# Substitutions in an antibody Fv modelled against a 4Fe-4S ferredoxin

The binder covered a surface of helices, loops and a short strand on a 4Fe-4S ferredoxin from Methanobacteriaceae, possibly one domain of the protein. Every structure and binding outcome here was computed, and none was measured.

Target: MKCENVIRNVIETECEDYYLGMVDLSRVENSIIEKYGSLIDEYPRAISIGITLPYMIPDELSRTKKQPYDVTNCQLKSITSHLSRLIEQEGYQALAMPKARKMNDASDISFHEVVAHLADLGEIEKNLLVTPEVGSKVNWGTILTNAPI

Starting Fv: VH: DVQLQESGPSLVKPSQTLSLTCSVTGDSITRDQWSWIRKFPGNRLEYMGFVSHDGRTFYNPSLKSRISITRDTSKNQYYLDLNSVTTEDTATYYCANDDTGYWGQGTLVTVSA VL: DIVLTQSPATLSVTPGNSVSLSCRASQSVKFFLHWYQQKSHESPRLLIKYADELESGIPSRFSGSGSGTDFTLSINSVETEDFGMYFCQQTFTQPKTFGGGTKLEIK

This is the structural model for those sequences.
């Protein structure tokens, strides 16, 4: 509650349109989550952050060298780094989970998308996380923590 | 795509300020994090600090009182100032975007009387 | 600061043979361990991110493994272009730190 307001203030220095959710992963039965079981034993709770991707027509995407994901990845890195420092200042541990640069194209659902689903931020459809407001046009990031959510 | 190039003096006298420029092409320094790293004689690498896309900085505590990293977004350049240098600051200095793995060619700076 | 200890300091190998380079951290860095190659008169080149993720454009003969405190860079069938310095870097705990390096040289 108090912690959530601090989290929102940090995110809002970087972007206006975002998702925020929290979830306890310690008892989750999911094959992607289970790959990180030893980390989740140490960091059982997650903060899921989604930044909406800017709308771009297909022609613009084909002509630019800098993808919308690259821009929002920088924002996510800044946000998750700042939040991790704040969590550590409270006496807890935090781990900002990295973005895979190329392995999370549309072929497979990512760790970040599974966590966002478990945090009630969207539904999994055809290996994509889909939100009511913007569909799959969201870049997702995750902080694992031992802080009480 | 992205290229980084260091420039500045190759010789600095003890007690002076070492000042270097990194010129970036192929990307805007208002995106990502932009860092300075140095390599001492004997192949020891030291991460010095970074400036982030929004202008926030991190400095290695070993350098905290001596280091300043700044930027000029209109020139797409960022800078290193290292105060009160000694001969122990002799190193090859690199600018880098270590998230993408792009590094400059490096510039050797010798601190000598 | 987290100390990364690389061994051996020098590794002599005949091209075509396989090698493994070690990086040991003074405390756990989870999987936040990266590998760089640096040849004479060149800047470092990122090979592996996050223990085992091969960078784009890096030959598949390079691979990484490990977690926690013990990490390995493997090169299958070493080629003449692979000779040079190899550094590990951790990014789990600030400040980011590098290992002392392993020199890979022709036998």
């Amino acid at each position: 509650m108090k912690c959530e307001n601090v989290i929102r203030n940090v995110i809002e220095t970087e972007c206006e349109d975002y998702y925020l959710g929290m979830v306890d992963l310690s008892r989750v039965e999911n094959s992607i989550i289970e790959k990180y079981g030893s980390l989740i034993d140490e960091y059982p709770r997650a903060i899921s952050i989604g930044i909406t991707l800017p709308y771009m027509i297909p022609d613009e995407l084909s002509r630019t060298k800098k993808q919308p994901y690259d821009v929002t990845n920088c924002q996510l890195k800044s946000i998750t780094s700042h939040l991790s420092r704040l969590i550590e200042q409270e006496g807890y541990q935090a781990l900002a989970m990295p973005k895979a640069r190329k392995m999370n194209d549309a072929s497979d659902i990512s760790f970040h998308e599974v966590v966002a689903h478990l945090a009630d931020l969207g539904e999994i459809e055809k290996n994509l996380l889909v939100t009511p407001e913007v569909g799959s046009k969201v870049n997702w990031g995750t902080i694992l923590t031992n802080a009480p959510i | 795509d992205v290229q980084l190039q260091e420039s500045g003096p190759s010789l600095v006298k003890p007690s002076q300020t070492l000042s270097l420029t990194c010129s970036v092409t192929g990307d805007s320094i208002t995106r990502d994090q932009w860092s300075w790293i140095r390599k001492f004689p004997g192949n020891r690498l030291e991460y010095m600090g970074f400036v982030s896309h929004d202008g926030r900085t991190f400095y290695n505590p070993s350098l905290k009182s001596r280091i300043s990293i700044t930027r000029d977004t209109s020139k797409n350049q960022y800078y290193l100032d290292l105060n009160s240098v000694t001969t122990e600051d002799t190193a090859t200095y690199y600018c880098a975007n270590d998230d993408t793995g792009y590094w400059g060619q490096g510039t050797l700076v010798t601190v000598s009387a | 600061d987290i100390v990364l200890t690389q061994s051996p300091a020098t590794l002599s190998v005949t091209p075509g043979n396989s090698v493994s380079l070690s990086c040991r951290a003074s405390q756990s860095v989870k999987f936040f361990l990266h590998w760089y190659q640096q040849k004479s008169h060149e800047s470092p080149r990122l090979l592996i991110k996050y223990a085992d993720e091969l960078e784009s454009g890096i030959p598949s003969r390079f691979s990484g493994s490990g977690s926690g405190t013990d990490f390995t860079l493997s090169i299958n069938s070493v080629e003449t272009e692979d000779f040079g310095m190899y550094f590990c870097q951790q990014t789990f705990t600030q400040p980011k730190t590098f290992g002392g390096g392993t020199k890979l040289e022709i036998k």

The light chain (L:) lay over Leu39, Leu95, Met97 and Pro98, bordered by Glu42 and Arg101. The heavy chain (H:) met loop residue Lys66 and a helix bearing Cys74, Lys77 and Ser78. Target residues carry no prefix, and numbering is sequential along each chain. Each mutant was made from, and compared with, the best design so far, called the template.

## 1. H:Asp54→Phe/L:Lys49→Pro

Binding under H:Asp54→Phe/L:Lys49→Pro was predicted to be severely impaired. Both original residues had faced like charges, H:Asp54 in CDR-H2 near Glu14 and framework L:Lys49 near Arg101, yet replacing them left no reliable pose. Proline may have distorted the framework, but neither substitution was isolated.

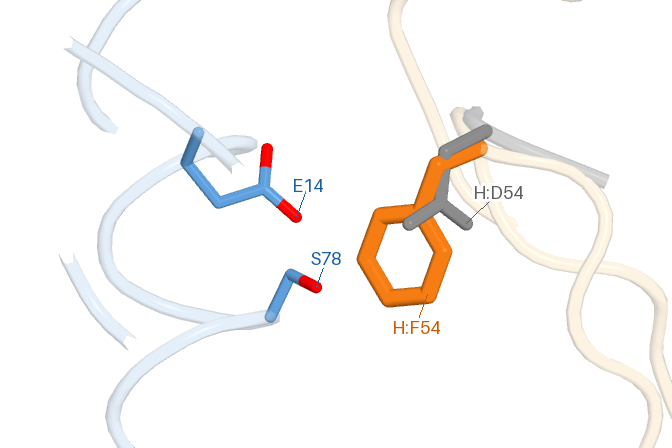
H:Asp54→Phe overlaid on the earlier pose near Glu14 and Ser78, with the old side chain gray, the new orange and target residues blue. These views use one predicted model apiece and draw its polar contacts as dashes; a bond that most other predictions lack is treated as absent in the text.

## 2. L:Phe32→Arg/L:Phe92→Leu

I would call L:Phe32→Arg/L:Phe92→Leu a heavy loser for predicted binding. L:Phe32 in CDR-L1 had rested against Leu95 and Pro98, and L:Phe92 in CDR-L3 against Leu95. The mutant could not be placed confidently, perhaps because this hydrophobic patch lost two rings and received a charge.

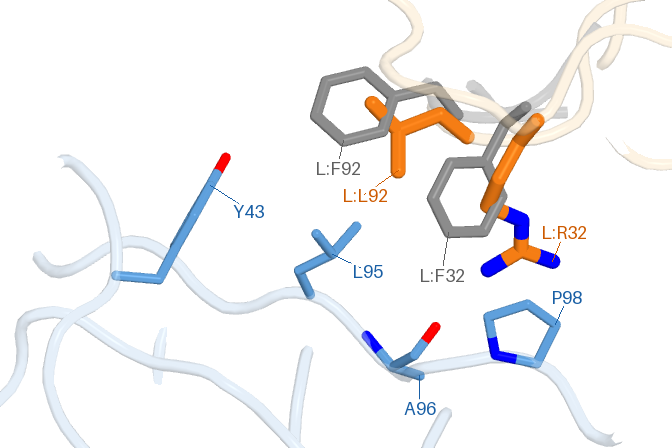
L:Phe32→Arg/L:Phe92→Leu overlaid on the earlier pose beside Leu95 and Pro98.

## 3. H:Asp54→Thr

Applied to the template, H:Asp54→Thr disfavored predicted binding. Threonine removed the negative charge near Glu14, but the binding mode became uncertain. The contacts did not explain this; aspartate may have supported the CDR-H2 turn.

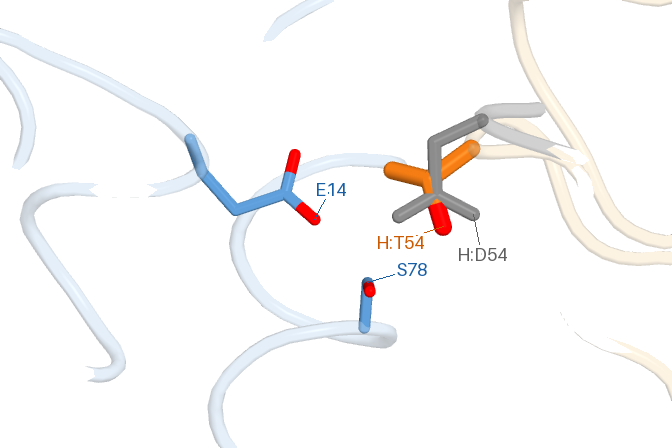
H:Asp54→Thr overlaid on the earlier pose near Glu14 and Ser78.

## 4. H:Arg56→Asp/L:Phe31→Ile

For the H:Arg56→Asp/L:Phe31→Ile mutant, predicted affinity fell steeply. H:Arg56 in CDR-H2 had hydrogen-bonded to Ser78, while L:Phe31 in CDR-L1 had covered Leu39, Met97 and Pro98. No dependable pose remained, and either the charge reversal or the lost ring could have been responsible.

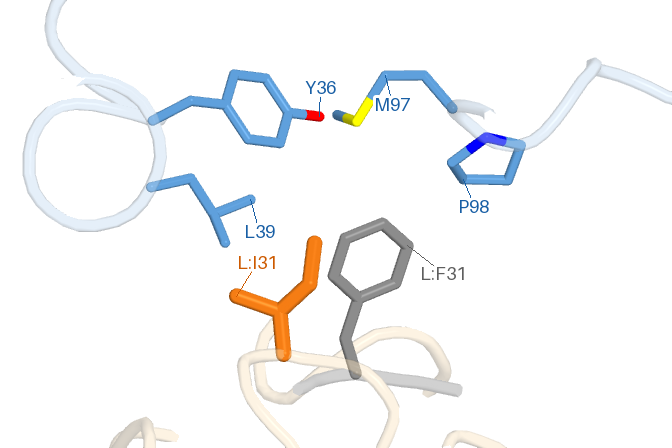
L:Phe31→Ile with Tyr36, Leu39, Met97 and Pro98.

## 5. L:Phe31→Val

L:Phe31→Val gave a large predicted affinity loss. Changing this residue alone left the complex poorly defined. Valine, like isoleucine, is hydrophobic but branched near the backbone, and probably could not span Leu39, Met97 and Pro98 as the ring had.

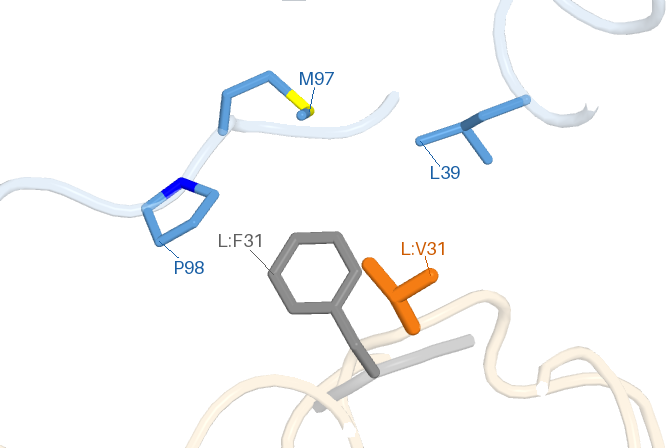
L:Phe31→Val with Leu39, Met97 and Pro98.

## 6. L:Lys30→Arg

Modelled binding under L:Lys30→Arg was improved, and this mutant became the template. Arginine kept the CDR-L1 salt bridge to Glu42 and the packing against Leu39, though not against Tyr43.

Elsewhere, H:Asp32 gained a salt bridge to Lys77, L:Phe31 exchanged Met97 for Lys102, and L:Tyr50 reached Ala100. Arg101 lost both its bridge to L:Glu55 and its unfavorable proximity to L:Lys49. The benefit may have come from this wider adjustment.

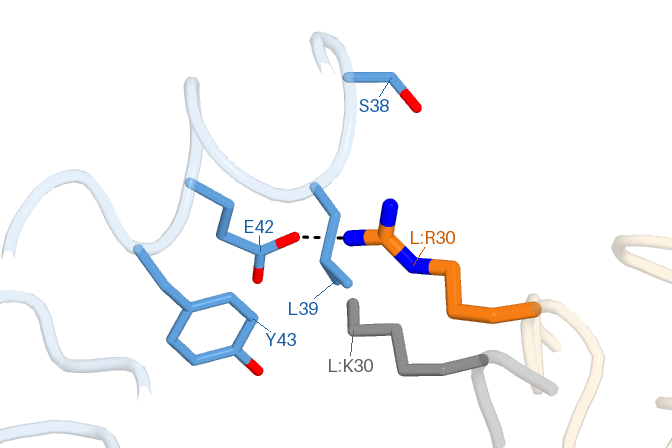
L:Lys30→Arg with Leu39, Glu42 and Tyr43.

## 7. H:His53→Phe

I would judge H:His53→Phe a heavy loser for predicted binding on this template. In the starting model, this CDR-H2 histidine had hydrogen-bonded to Glu14 and lain against Ser78. The mutant had no trustworthy pose, possibly because this arrangement relied on a hydrogen bond that phenylalanine cannot form.

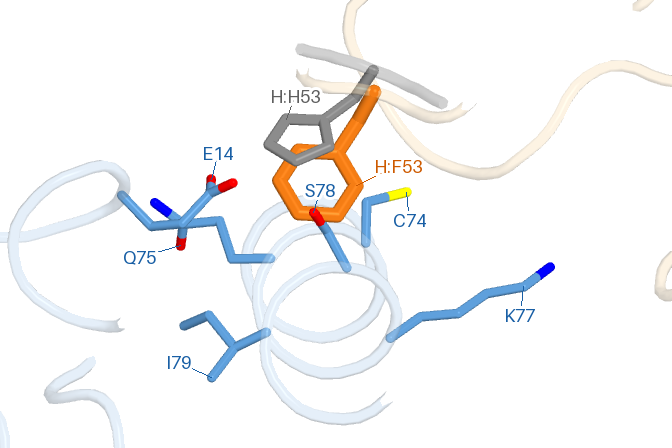
H:His53→Phe overlaid on the earlier pose near Glu14, Cys74, Lys77 and Ser78.

## 8. H:Arg31→Leu/H:Arg56→Ser

Applied to the template, H:Arg31→Leu/H:Arg56→Ser strongly disfavored predicted binding. H:Arg31 in CDR-H1 had only grazed Lys66 and Cys74. H:Arg56, although near the like-charged Arg85, had packed against His82 and hydrogen-bonded to the side chain and backbone of Ser78. Losing those bonds may explain why no convincing pose emerged, although the substitutions were not separated.

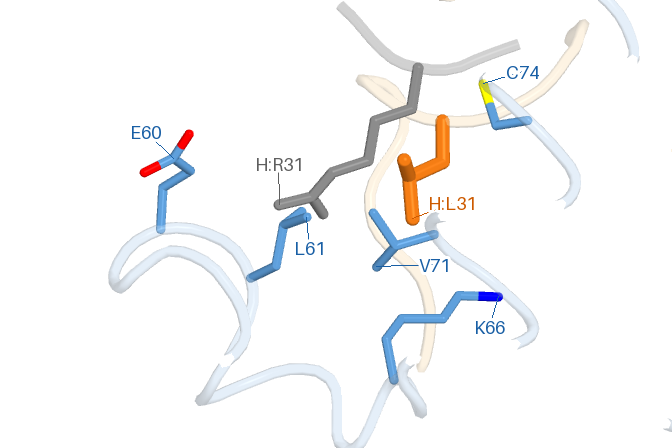
H:Arg31→Leu with Leu61, Lys66, Val71 and Cys74.

## 9. H:Ser52→Asp

For the H:Ser52→Asp mutant, computed affinity fell sharply. The CDR-H2 serine had made only glancing contact with Ser78, and aspartate left the placement unresolved. So small a contact explained little, though a charge may have been hard to accommodate there.

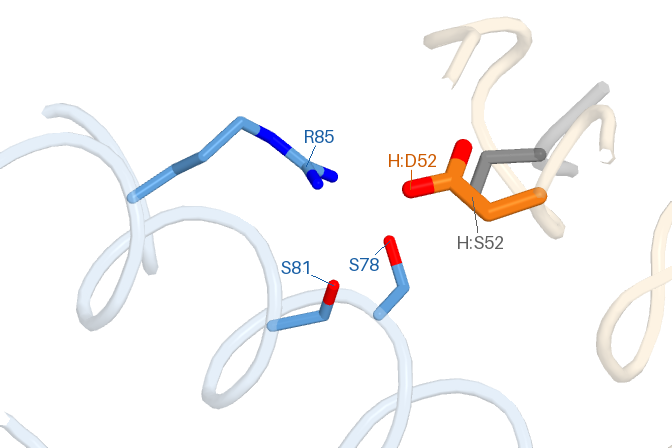
H:Ser52→Asp overlaid on the earlier pose near Ser78, Ser81 and Arg85.

## 10. H:Asp27→Glu/L:Asp52→Ala

H:Asp27→Glu/L:Asp52→Ala produced a large predicted affinity loss. H:Asp27 in CDR-H1 had formed a salt bridge with Lys66, and L:Asp52 in CDR-L2 another with Lys102. With one acid lengthened and the other removed, no pose was secure, and the cause could not be assigned to either.

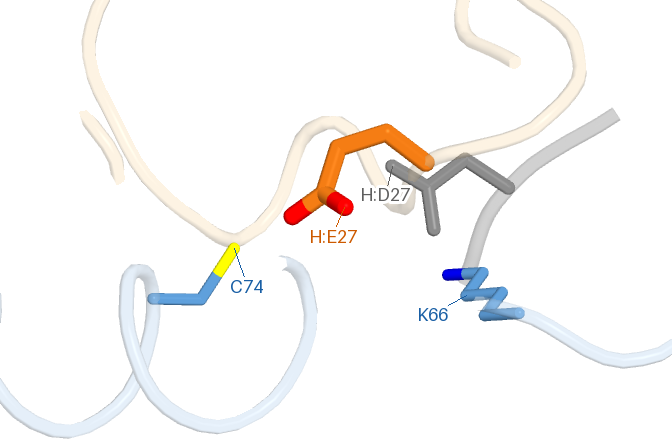
H:Asp27→Glu with Lys66 and Cys74.

## 11. H:Arg31→Leu/L:Arg30→Lys

Binding under H:Arg31→Leu/L:Arg30→Lys was predicted to improve, and both substitutions were carried forward. Leucine packed against Leu61, Lys66 and Cys74, plausibly suiting their nonpolar portions better than arginine had. The restored lysine regained Tyr43 while keeping Leu39 and Glu42.

The pose shifted. L:Phe31 recovered Leu39 and Met97, H:Asp32 left Cys74, and the hydrogen bonds from H:His53 to Glu14 and H:Arg56 to Ser78 disappeared. Neither substitution could be credited alone.

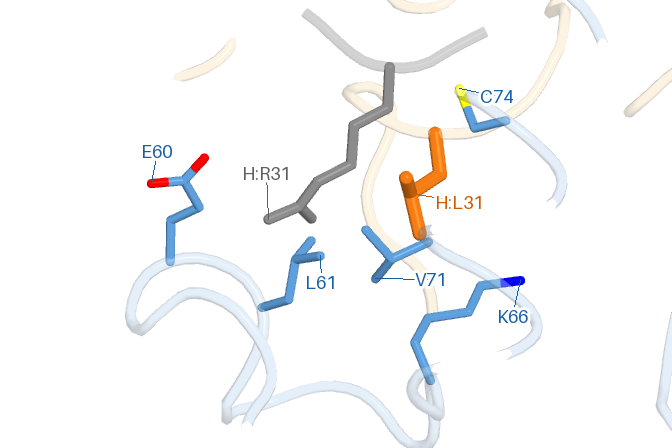
H:Arg31→Leu with Leu61, Lys66, Val71 and Cys74.

## 12. L:Lys96→Tyr

I would call L:Lys96→Tyr a winner for predicted binding, and it entered the template. Neither residue at this CDR-L3 position touched the target consistently, so the contacts offered no explanation. Tyrosine may have steadied the junction between the variable domains.

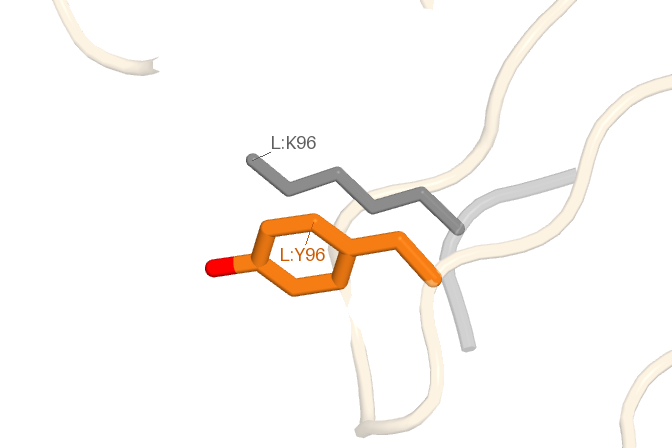
L:Lys96→Tyr, with no target residue near enough to draw.

## 13. H:Thr100→Trp

Applied to the template, H:Thr100→Trp disfavored modelled binding. The CDR-H3 threonine had lain against Arg101, whereas tryptophan found no lasting contact. H:Asp98 replaced H:Asp99 in bridging to Lys77, H:Leu31 left Cys74, and the salt bridge from L:Glu55 to Arg101, present in this template, was lost. The bulky ring probably displaced the short loop.

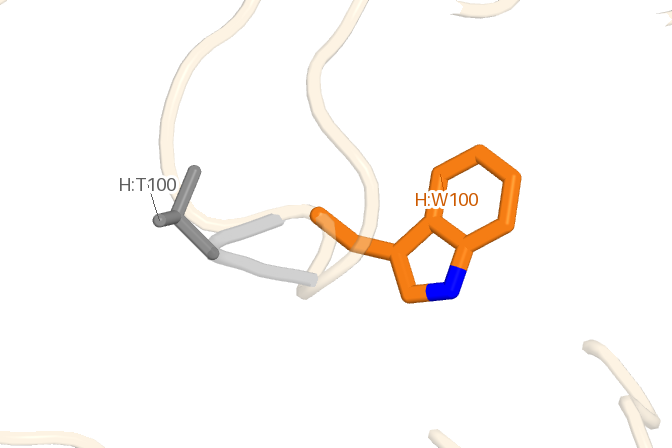
H:Thr100→Trp, with the old binder overlaid on the new pose and no target residue near enough to draw.

## 14. H:His53→Phe/H:Arg56→Ser

For the H:His53→Phe/H:Arg56→Ser mutant, predicted affinity rose, making it the template. Histidine had packed against Cys74 only, and phenylalanine added Lys77. Serine made no stable contact but removed the positive charge near Arg85. H:Leu31 exchanged Leu61 for Asp70, H:Asp32 bridged to Lys77 and L:Asp52 to Lys35, while L:Glu55 lost Arg101.

Both substitutions had appeared in unfavorable mutants (7 and 8). The pose shift had since removed the original residues' hydrogen bonds, which probably made them cheaper to replace.

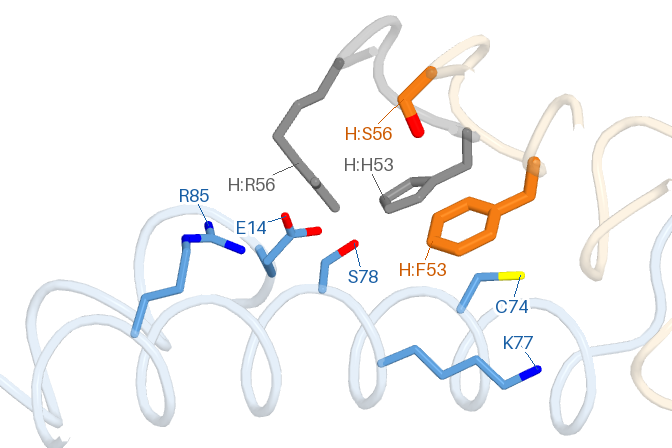
H:His53→Phe/H:Arg56→Ser with Cys74, Lys77, Ser78 and Arg85.

## 15. H:Gly26→Ala/L:Asp52→Gly

H:Gly26→Ala/L:Asp52→Gly left predicted affinity roughly level, and the template was retained. Neither glycine nor alanine at H:26 in CDR-H1 engaged the target steadily. L:Gly52 gave up the salt bridge to Lys35, suggesting that this pairing contributed little.

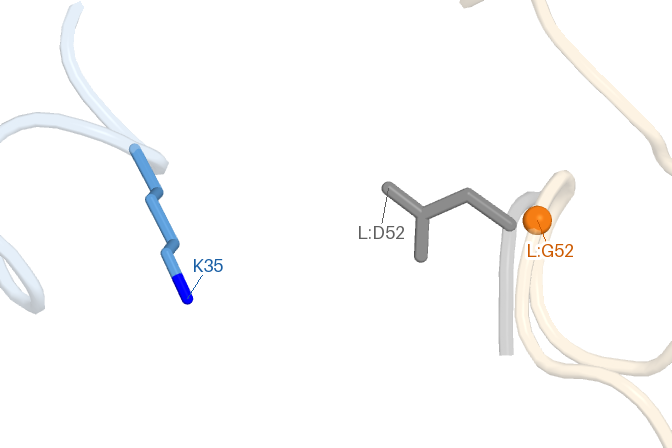
L:Asp52→Gly with Lys35.

## What the predictions favored

Mutant 14 was the best design, with a confidently modelled interface and far better predicted binding than the starting Fv. It differed by H:Arg31→Leu/H:His53→Phe/H:Arg56→Ser/L:Lys96→Tyr.

Final Fv: VH: DVQLQESGPSLVKPSQTLSLTCSVTGDSITLDQWSWIRKFPGNRLEYMGFVSFDGSTFYNPSLKSRISITRDTSKNQYYLDLNSVTTEDTATYYCANDDTGYWGQGTLVTVSA VL: DIVLTQSPATLSVTPGNSVSLSCRASQSVKFFLHWYQQKSHESPRLLIKYADELESGIPSRFSGSGSGTDFTLSINSVETEDFGMYFCQQTFTQPYTFGGGTKLEIK

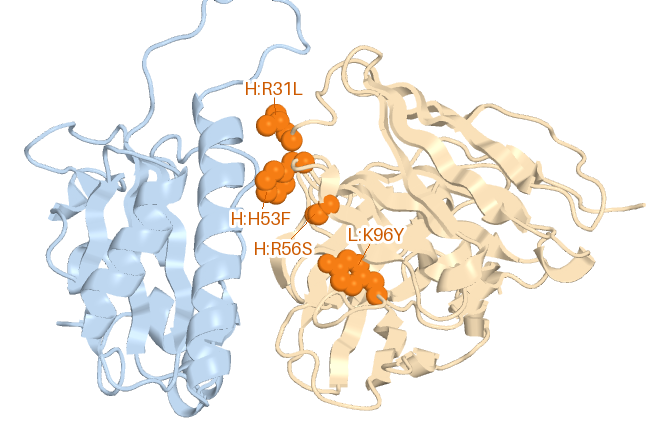
The final complex, with the target pale blue, the binder pale orange and side chains differing from the start as orange spheres.

The predictions favored aromatic rings at L:31 and L:32 over the patch formed by Tyr36, Leu39, Leu95, Met97 and Pro98, with L:Tyr50 also on Pro98 and a basic residue at L:30 facing Glu42. On the heavy chain, the best model placed hydrophobic H:Leu31 and H:Phe53 around Cys74, acidic H:Asp32 and H:Asp99 at Lys77, and compact H:Thr100 against Arg101. H:Asp32 also bridged to Arg101, and H:Thr30 hydrogen-bonded to Lys66. Tyrosine was preferred to lysine at L:96 despite lacking steady contact.

On the templates tested, the models argued against smaller aliphatic residues at L:31, tryptophan at H:100, aspartate at H:52 and replacement of H:Asp54. They accepted H:Phe53 and H:Ser56 only in a later template, where both were introduced together and CDR-H2 had already lost its hydrogen bonds to Glu14 and Ser78.